Scientist: The target is the DUF1573 domain-containing protein from Alistipes: MATANLAALEETVDMESRETDADEVLLFDGGTVDLGELPLGGSREVRVGARNGSDKPVVVVEAYSSCDCTQVTYDRKPVQPGEKVFFTVRFSAEQPGTFFKKIAVRHSASDKPVTFAVQGIVTDE

The starting minibinder is: SLSKKERRARYRLIYKEQSKYSNEMEEWIEKNHPGKSMDDVLRMFQEDDPREFKAFLRYLKEKLQ

Predicted starting complex, target first:
């Protein structure tokens, strides 16, 4: 007489099986934006888009970088399903050399922040 | 100190390798400088003697054959 363990089957069925990718709500077109070459003392802005891939409105709660040289702004309106929100990233070139700055974004639909980055090179001509 | 031209060439070389081999650089950082960010390591490659950058390049050579 062989019986399956029903508790194990229910645990499998009852588990929250959503993976991070399947539950990820804000979908960036790419992970890293290359700003190219900037002169020392200059600045550059780029707009980085992310789509709300869910069926519910999403609110961006905060967007930040670890460096004062990299400032991030965005529209605080709820992002409707299928709509894009744009992050305006302003990088100020205060040190020469190669840089790589991560931006973390927290939103209402997940405890996990999503990240993107800007990179480039500052020359001291 | 380095001339402007020499400094630009050094930064451009670091930028080129980071852009092309970012995954390998992250792997090397985890093994050799755990806890440091990519940006921290890029600064290290650029601020002092390039011994660490050369060590990374040697790692790449062995890894890529």
């Amino acid at each position: 007489m062989a019986t399956a363990n029903l508790a194990a089957l229910e645990e499998t069925v009852d588990m929250e099986s959503r993976e991070t990718d399947a539950d990820e709500v804000l979908l960036f077109d790419g992970g890293t934006v290359d700003l190219g070459e900037l002169p020392l003392g200059g600045s550059r802005e780029v707009r980085v888009g992310a789509r709300n891939g869910s069926d519910k409105p999403v609110v961006v709660v905060e967007a930040y970088s670890s460096c004062d040289c990299t400032q991030v702004t965005y529209d605080r309106k709820p992002v409707q399903p299928g709509e894009k929100v744009f992050f305006t990233v302003r990088f100020s070139a205060e040190q020469p050399g190669t840089f790589f700055k991560k931006i973390a974004v927290r939103h209402s639909a997940s405890d996990k922040p999503v990240t993107f980055a800007v990179q480039g090179i500052v020359t001291d001509e | 100190s380095l001339s402007k031209k020499e400094r630009r060439a050094r930064y451009r070389l670091i930028y080129k390798e980071q852009s092309k081999y970012s995954n390998e650089m992250e792997e090397w950082i985890e093994k050799n400088h755990p806890g440091k960010s990519m940006d921290d390591v890029l600064r290290m490659f650029q601020e002092d003697d390039p011994r660490e950058f050369k060590a990374f390049l040697r790692y790449l050579k062995e890894k890529l054959q």

Colleague: All structures and binding changes here are computed predictions, not measurements.

Scientist: The first trial is Q18->F + L42->E. Binder Q18 grazes target F100 and Q119, while L42 rests against target T98 and F100. What happens?

Colleague: It ranks far lower than the start, which remains the reference. No reliable binding pose emerges. A carboxylate beside the target's nonpolar F100 may be costly, but either substitution could be responsible.

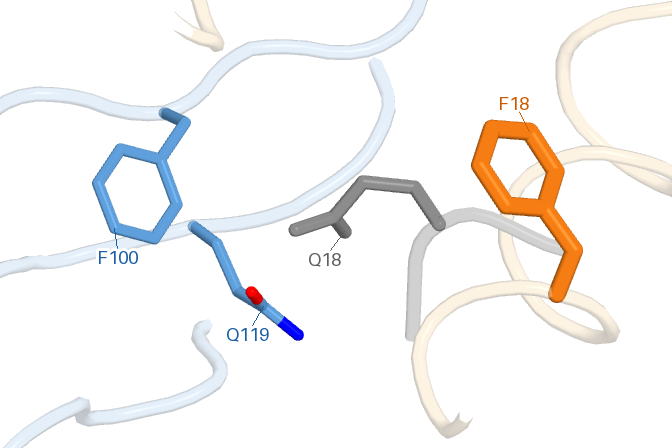
Q18->F overlaid on the earlier pose, with the old side chain gray, the new one orange, and target F100 and Q119 blue. In every panel, a dashed line is a polar contact in that particular model; the discussion ignores those that don't recur across predictions.

Scientist: What about S19->Q + E47->G? Binder S19, in helix 1, hydrogen-bonds to target Q119; loop residue E47 has no lasting contact.

Colleague: The pair is computed to be favorable and becomes the reference. The longer Q19 hydrogen-bonds to target D34 instead, while G47 stays off the target. The new partner or a more flexible loop could account for the gain.

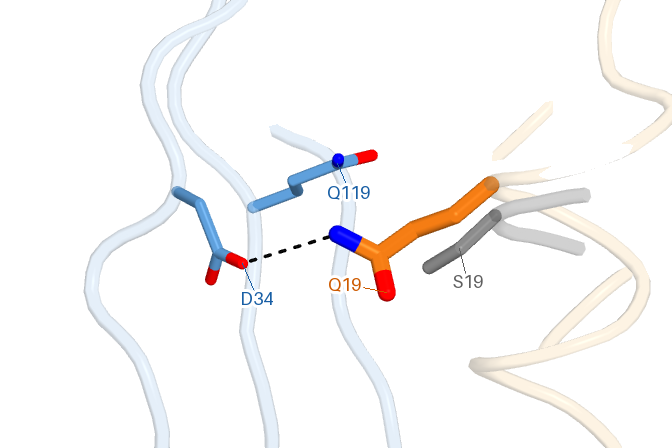
S19->Q beside target D34 and Q119.

Scientist: And Y15->N + L42->Y? Binder Y15 hydrogen-bonds to target D34 and lies against T98, Q119, G120 and I121. Binder L42 now only brushes target T98, F99 and F100.

Colleague: It scores far below the reference, with no dependable pose. Asparagine probably cannot cover the strand surface as the ring does, and tyrosine may crowd position 42.

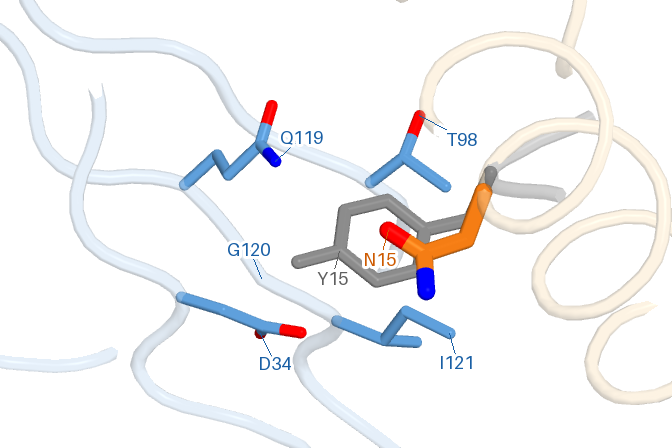
Y15->N overlaid on the earlier pose, near target D34, T98 and I121.

Scientist: How does Y15->A + Q46->E fare? Besides that tyrosine, it changes binder Q46, which hydrogen-bonds to the target backbone at P96 and T98.

Colleague: The modelled interaction gets weaker. A15 touches target I121 and bonds to Q119 through its backbone, but loses D34. E46 keeps target T98 but loses P96, plausibly because glutamate lacks glutamine's hydrogen-bond donor.

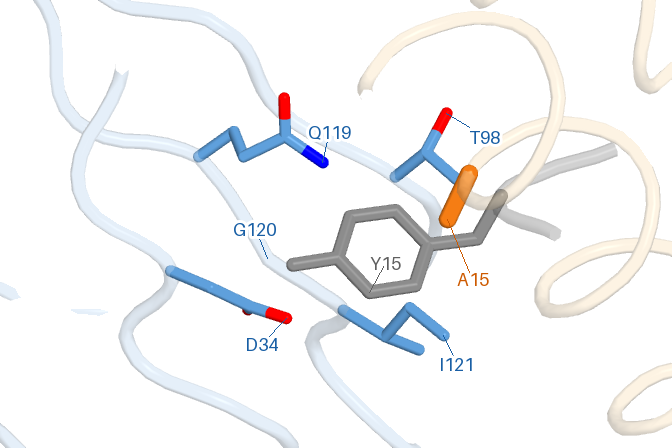
Y15->A among target D34, Q119 and I121.

Scientist: Take S22->L alone. Binder S22, in helix 2, has no persistent target contact.

Colleague: It is predicted to be severely damaging. L22 reaches target F100, but binder Y15 loses packing against target D34 and Q119, and binder D39 against F100. The added contact may come at the expense of established ones.

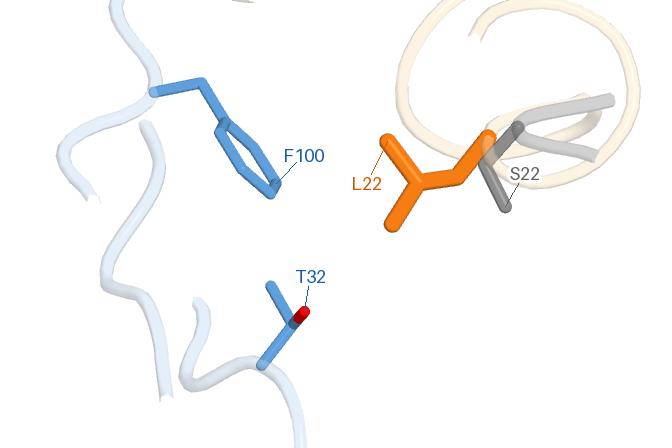
S22->L near target T32 and F100.

Scientist: What of Q18->F + Q19->R? Binder Q18 touches target F100 and hydrogen-bonds to Q119; binder Q19 bonds to target D34.

Colleague: It ranks lower. F18 lies against target T98, F100 and Q119, and R19 forms a salt bridge with D34. However, binder Y11 and R12 lose their packing on target I121, so the bulkier pair may unsettle helix 1.

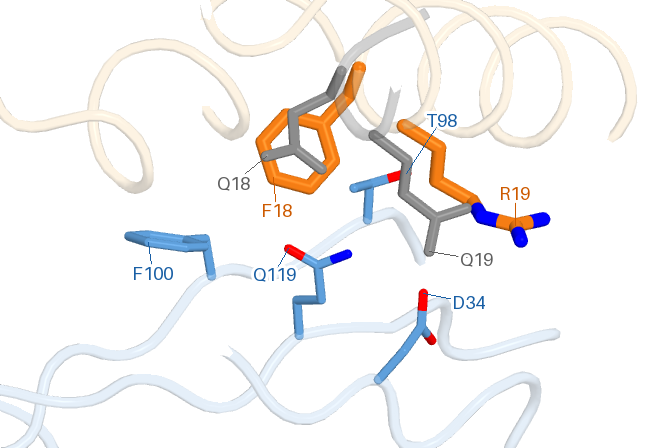
Q18->F + Q19->R with target D34, T98, F100 and Q119.

Scientist: Consider Y11->H + D39->Y. Binder Y11 covers target P96, G97 and I121. Binder D39, in helix 3, bonds to the target's F100 backbone and forms a salt bridge with K101.

Colleague: That is computed to be highly unfavorable, and the binder cannot be placed with confidence. Histidine offers less nonpolar surface, and tyrosine cannot supply aspartate's charge; both may matter.

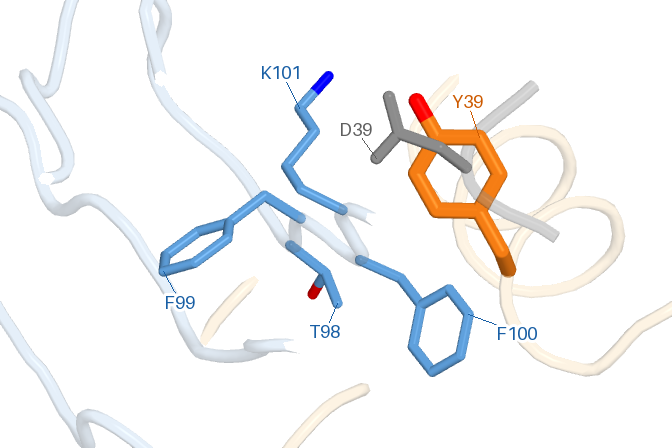
D39->Y beside target T98, F99, F100 and K101.

Scientist: And R12->Q + L42->F? Binder R12 makes a salt bridge with target E37 and touches I121; L42 skims the target strand from T98 to F100.

Colleague: It scores far below the reference. Q12 keeps I121 and hydrogen-bonds to E37, without the charge pairing. F42 presses against the strand, while binder D39 loses packing on target F100. Lost charge or crowding could outweigh the extra contact.

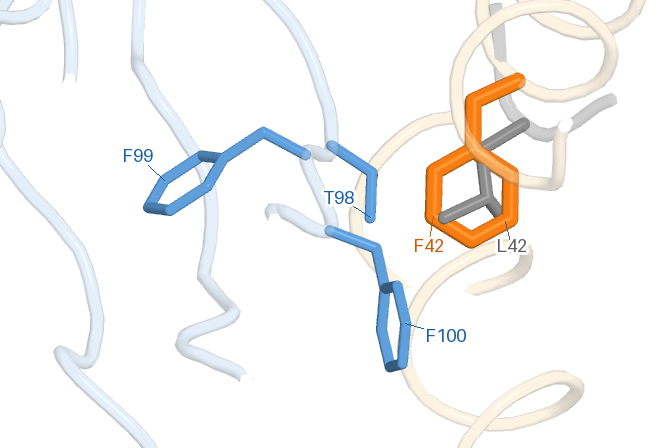
L42->F against target T98, F99 and F100.

Scientist: What does Q19->V do? The binder's glutamine hydrogen-bonds to target D34.

Colleague: The modelled interaction gets stronger, making this the reference. V19 only grazes target D34 and Q119, but binder Q18 gains hydrogen bonds to target T98 and the F99 backbone, and binder L42 settles against F99. A compact residue here may let its neighbors fit better.

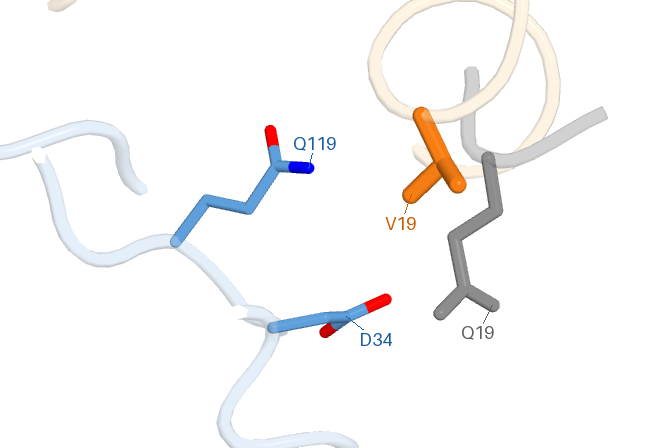
Q19->V near target D34 and Q119.

Scientist: Suppose Y15->A + Q46->E is made on this reference. Binder Y15 still bonds to target D34 and covers T98, G120 and I121; Q46 contacts target G97 and T98.

Colleague: It ranks far lower, this time without a trustworthy pose. The pair is unfavorable in both backgrounds, suggesting that the ring, the amide or both help seat the binder.

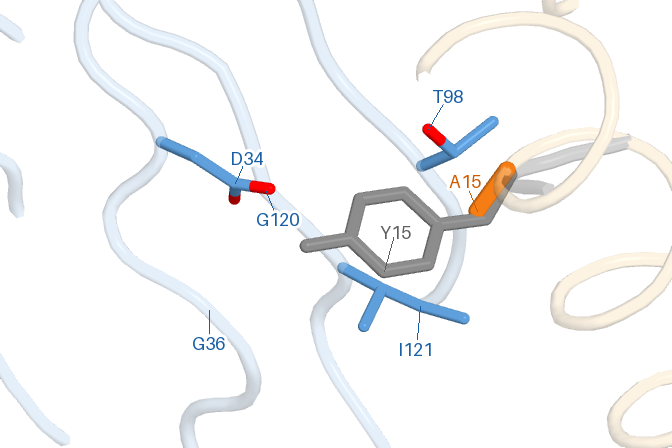
Y15->A overlaid on the earlier pose, near target D34, T98, G120 and I121.

Scientist: How about Q18->L + D39->M? Binder Q18 hydrogen-bonds to target T98, F99 and Q119, and D39 holds target F100 and K101.

Colleague: It is predicted to be very damaging, leaving the pose uncertain. Neither nonpolar side chain can replace those polar bonds, which probably matter along the target's exposed backbone.

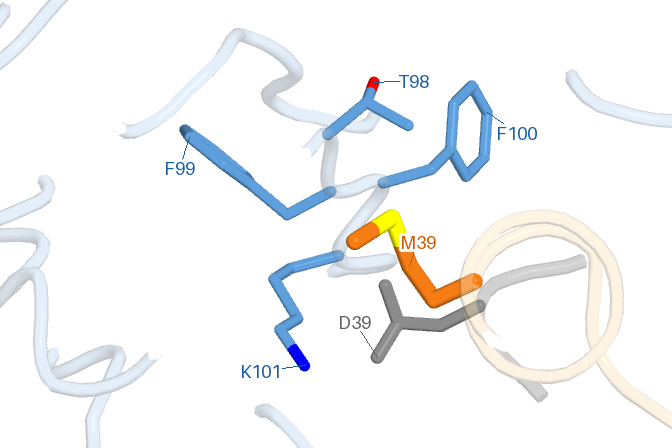
D39->M overlaid on the earlier pose, beside target F100 and K101.

Scientist: And Y15->K + Q18->F? These helix 1 residues both contact target T98, and hydrogen-bond to target D34 and Q119, respectively.

Colleague: The modelled interaction gets much weaker, with no convincing placement. Lysine could in principle pair with D34, but would presumably miss the ring's packing, and phenylalanine cannot make glutamine's hydrogen bonds.

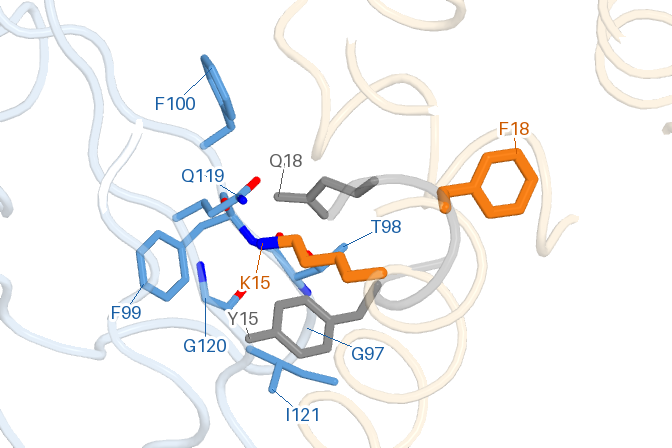
Y15->K + Q18->F overlaid on the earlier pose, near target T98, F100, Q119 and I121.

Scientist: What happens with E26->D + D39->T? Binder E26 lightly brushes target F100 and K102, while D39 has its salt bridge to target K101.

Colleague: It scores far below the reference. D26 makes no stable contact. T39 keeps the bond to the target's F100 backbone but loses the salt bridge and packing, suggesting that bond alone is insufficient, though D26 may contribute.

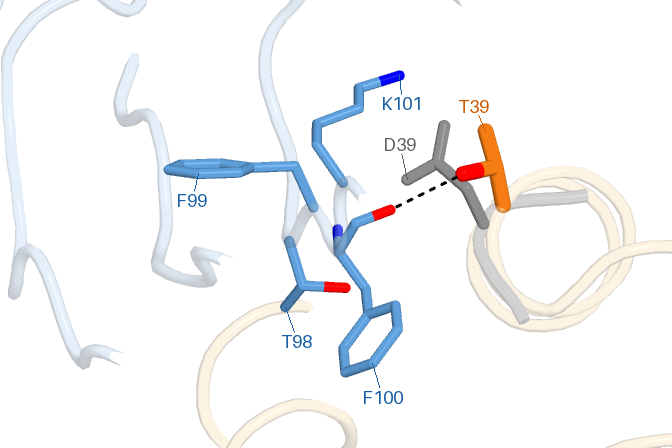
D39->T with target F100 and K101.

Scientist: Take I14->Q + D39->A. Binder I14 just reaches target T98, and D39 engages target F100 and K101.

Colleague: It is computed to be strongly unfavorable, and no clear pose results. Alanine can form neither of aspartate's polar links, a likely cause, although Q14's effect is not separated.

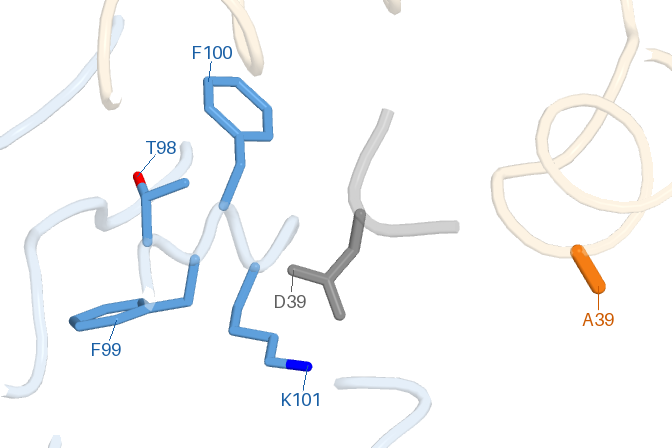
D39->A overlaid on the earlier pose, near target T98 through K101.

Scientist: What about E17->Y + S22->L? Neither binder residue touches the target consistently.

Colleague: It ranks higher and becomes the reference. Y17 stays off the target, L22 nestles against target T32 and F100, and binder K4 gains a bond to the target's D124 backbone. Leucine plausibly suits that patch, yet alone it ranks far lower in the earlier background. Binder V19 or Y17 may make the difference; the contacts don't settle which.

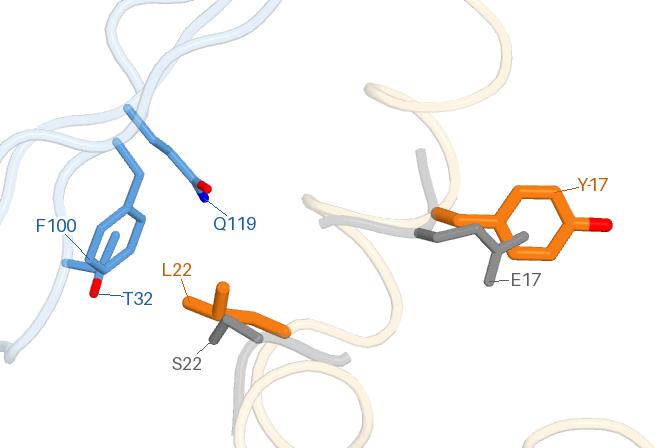
E17->Y + S22->L with target T32, F100 and Q119.

Scientist: And I14->Y + Q46->L? Binder I14 skims target T98; Q46 rests on target G97 and T98 and bonds to the latter's backbone.

Colleague: It is predicted to be highly damaging, with no reliable pose. Leucine cannot make that hydrogen bond, and tyrosine may be too bulky at 14.

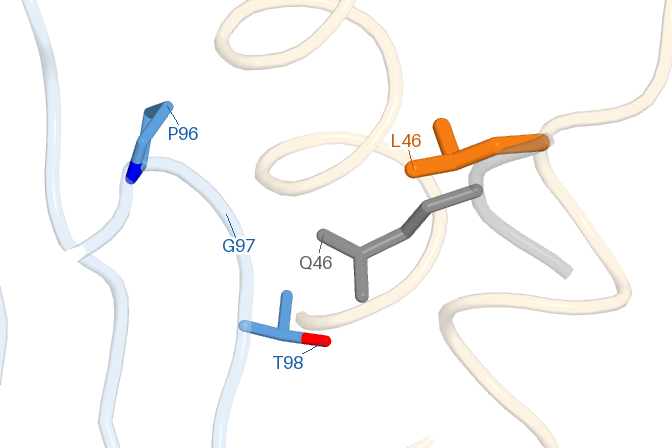
Q46->L overlaid on the earlier pose, beside target P96, G97 and T98.

Scientist: Which design ranks highest overall?

Colleague: The one carrying E17->Y + S19->V + S22->L + E47->G, which scores far above the start and has a confidently predicted interface: SLSKKERRARYRLIYKYQVKYLNEMEEWIEKNHPGKSMDDVLRMFQGDDPREFKAFLRYLKEKLQ

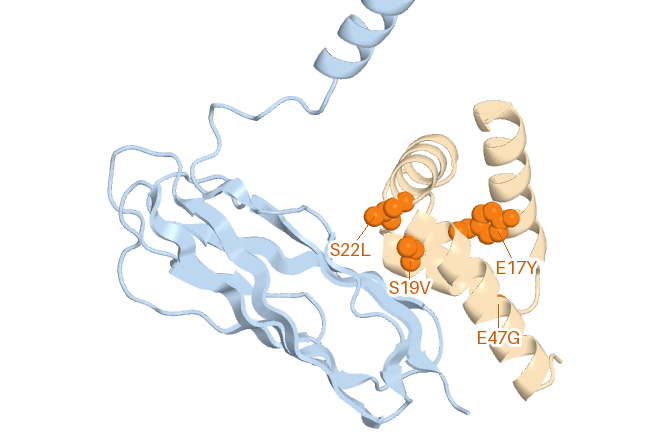
The final complex, with the target pale blue, the binder pale orange, and side chains differing from the start as orange spheres.

Scientist: So what does this target want from a binder?

Colleague: The predictions favor aromatic packing beside polar groups that meet the target's backbone. Binder Y11 covers target P96, G97 and I121, while Y15 spans the neighboring strands and bonds to target D34. Glutamines at binder 18 and 46 and aspartate at 39 bond to the target backbone from T98 to F100. Binder D39 and R12 complement the charges of target K101 and E37.

In the binder, they also favor valine over glutamine at 19, leucine at 42, and leucine at 22 in the company of Y17 and V19. They disfavor removing the Y15 ring, replacing D39, making 18 or 46 nonpolar, and putting a charge or ring at 42, though those lessons all rest on paired substitutions. An added contact needs weighing against the ones it displaces.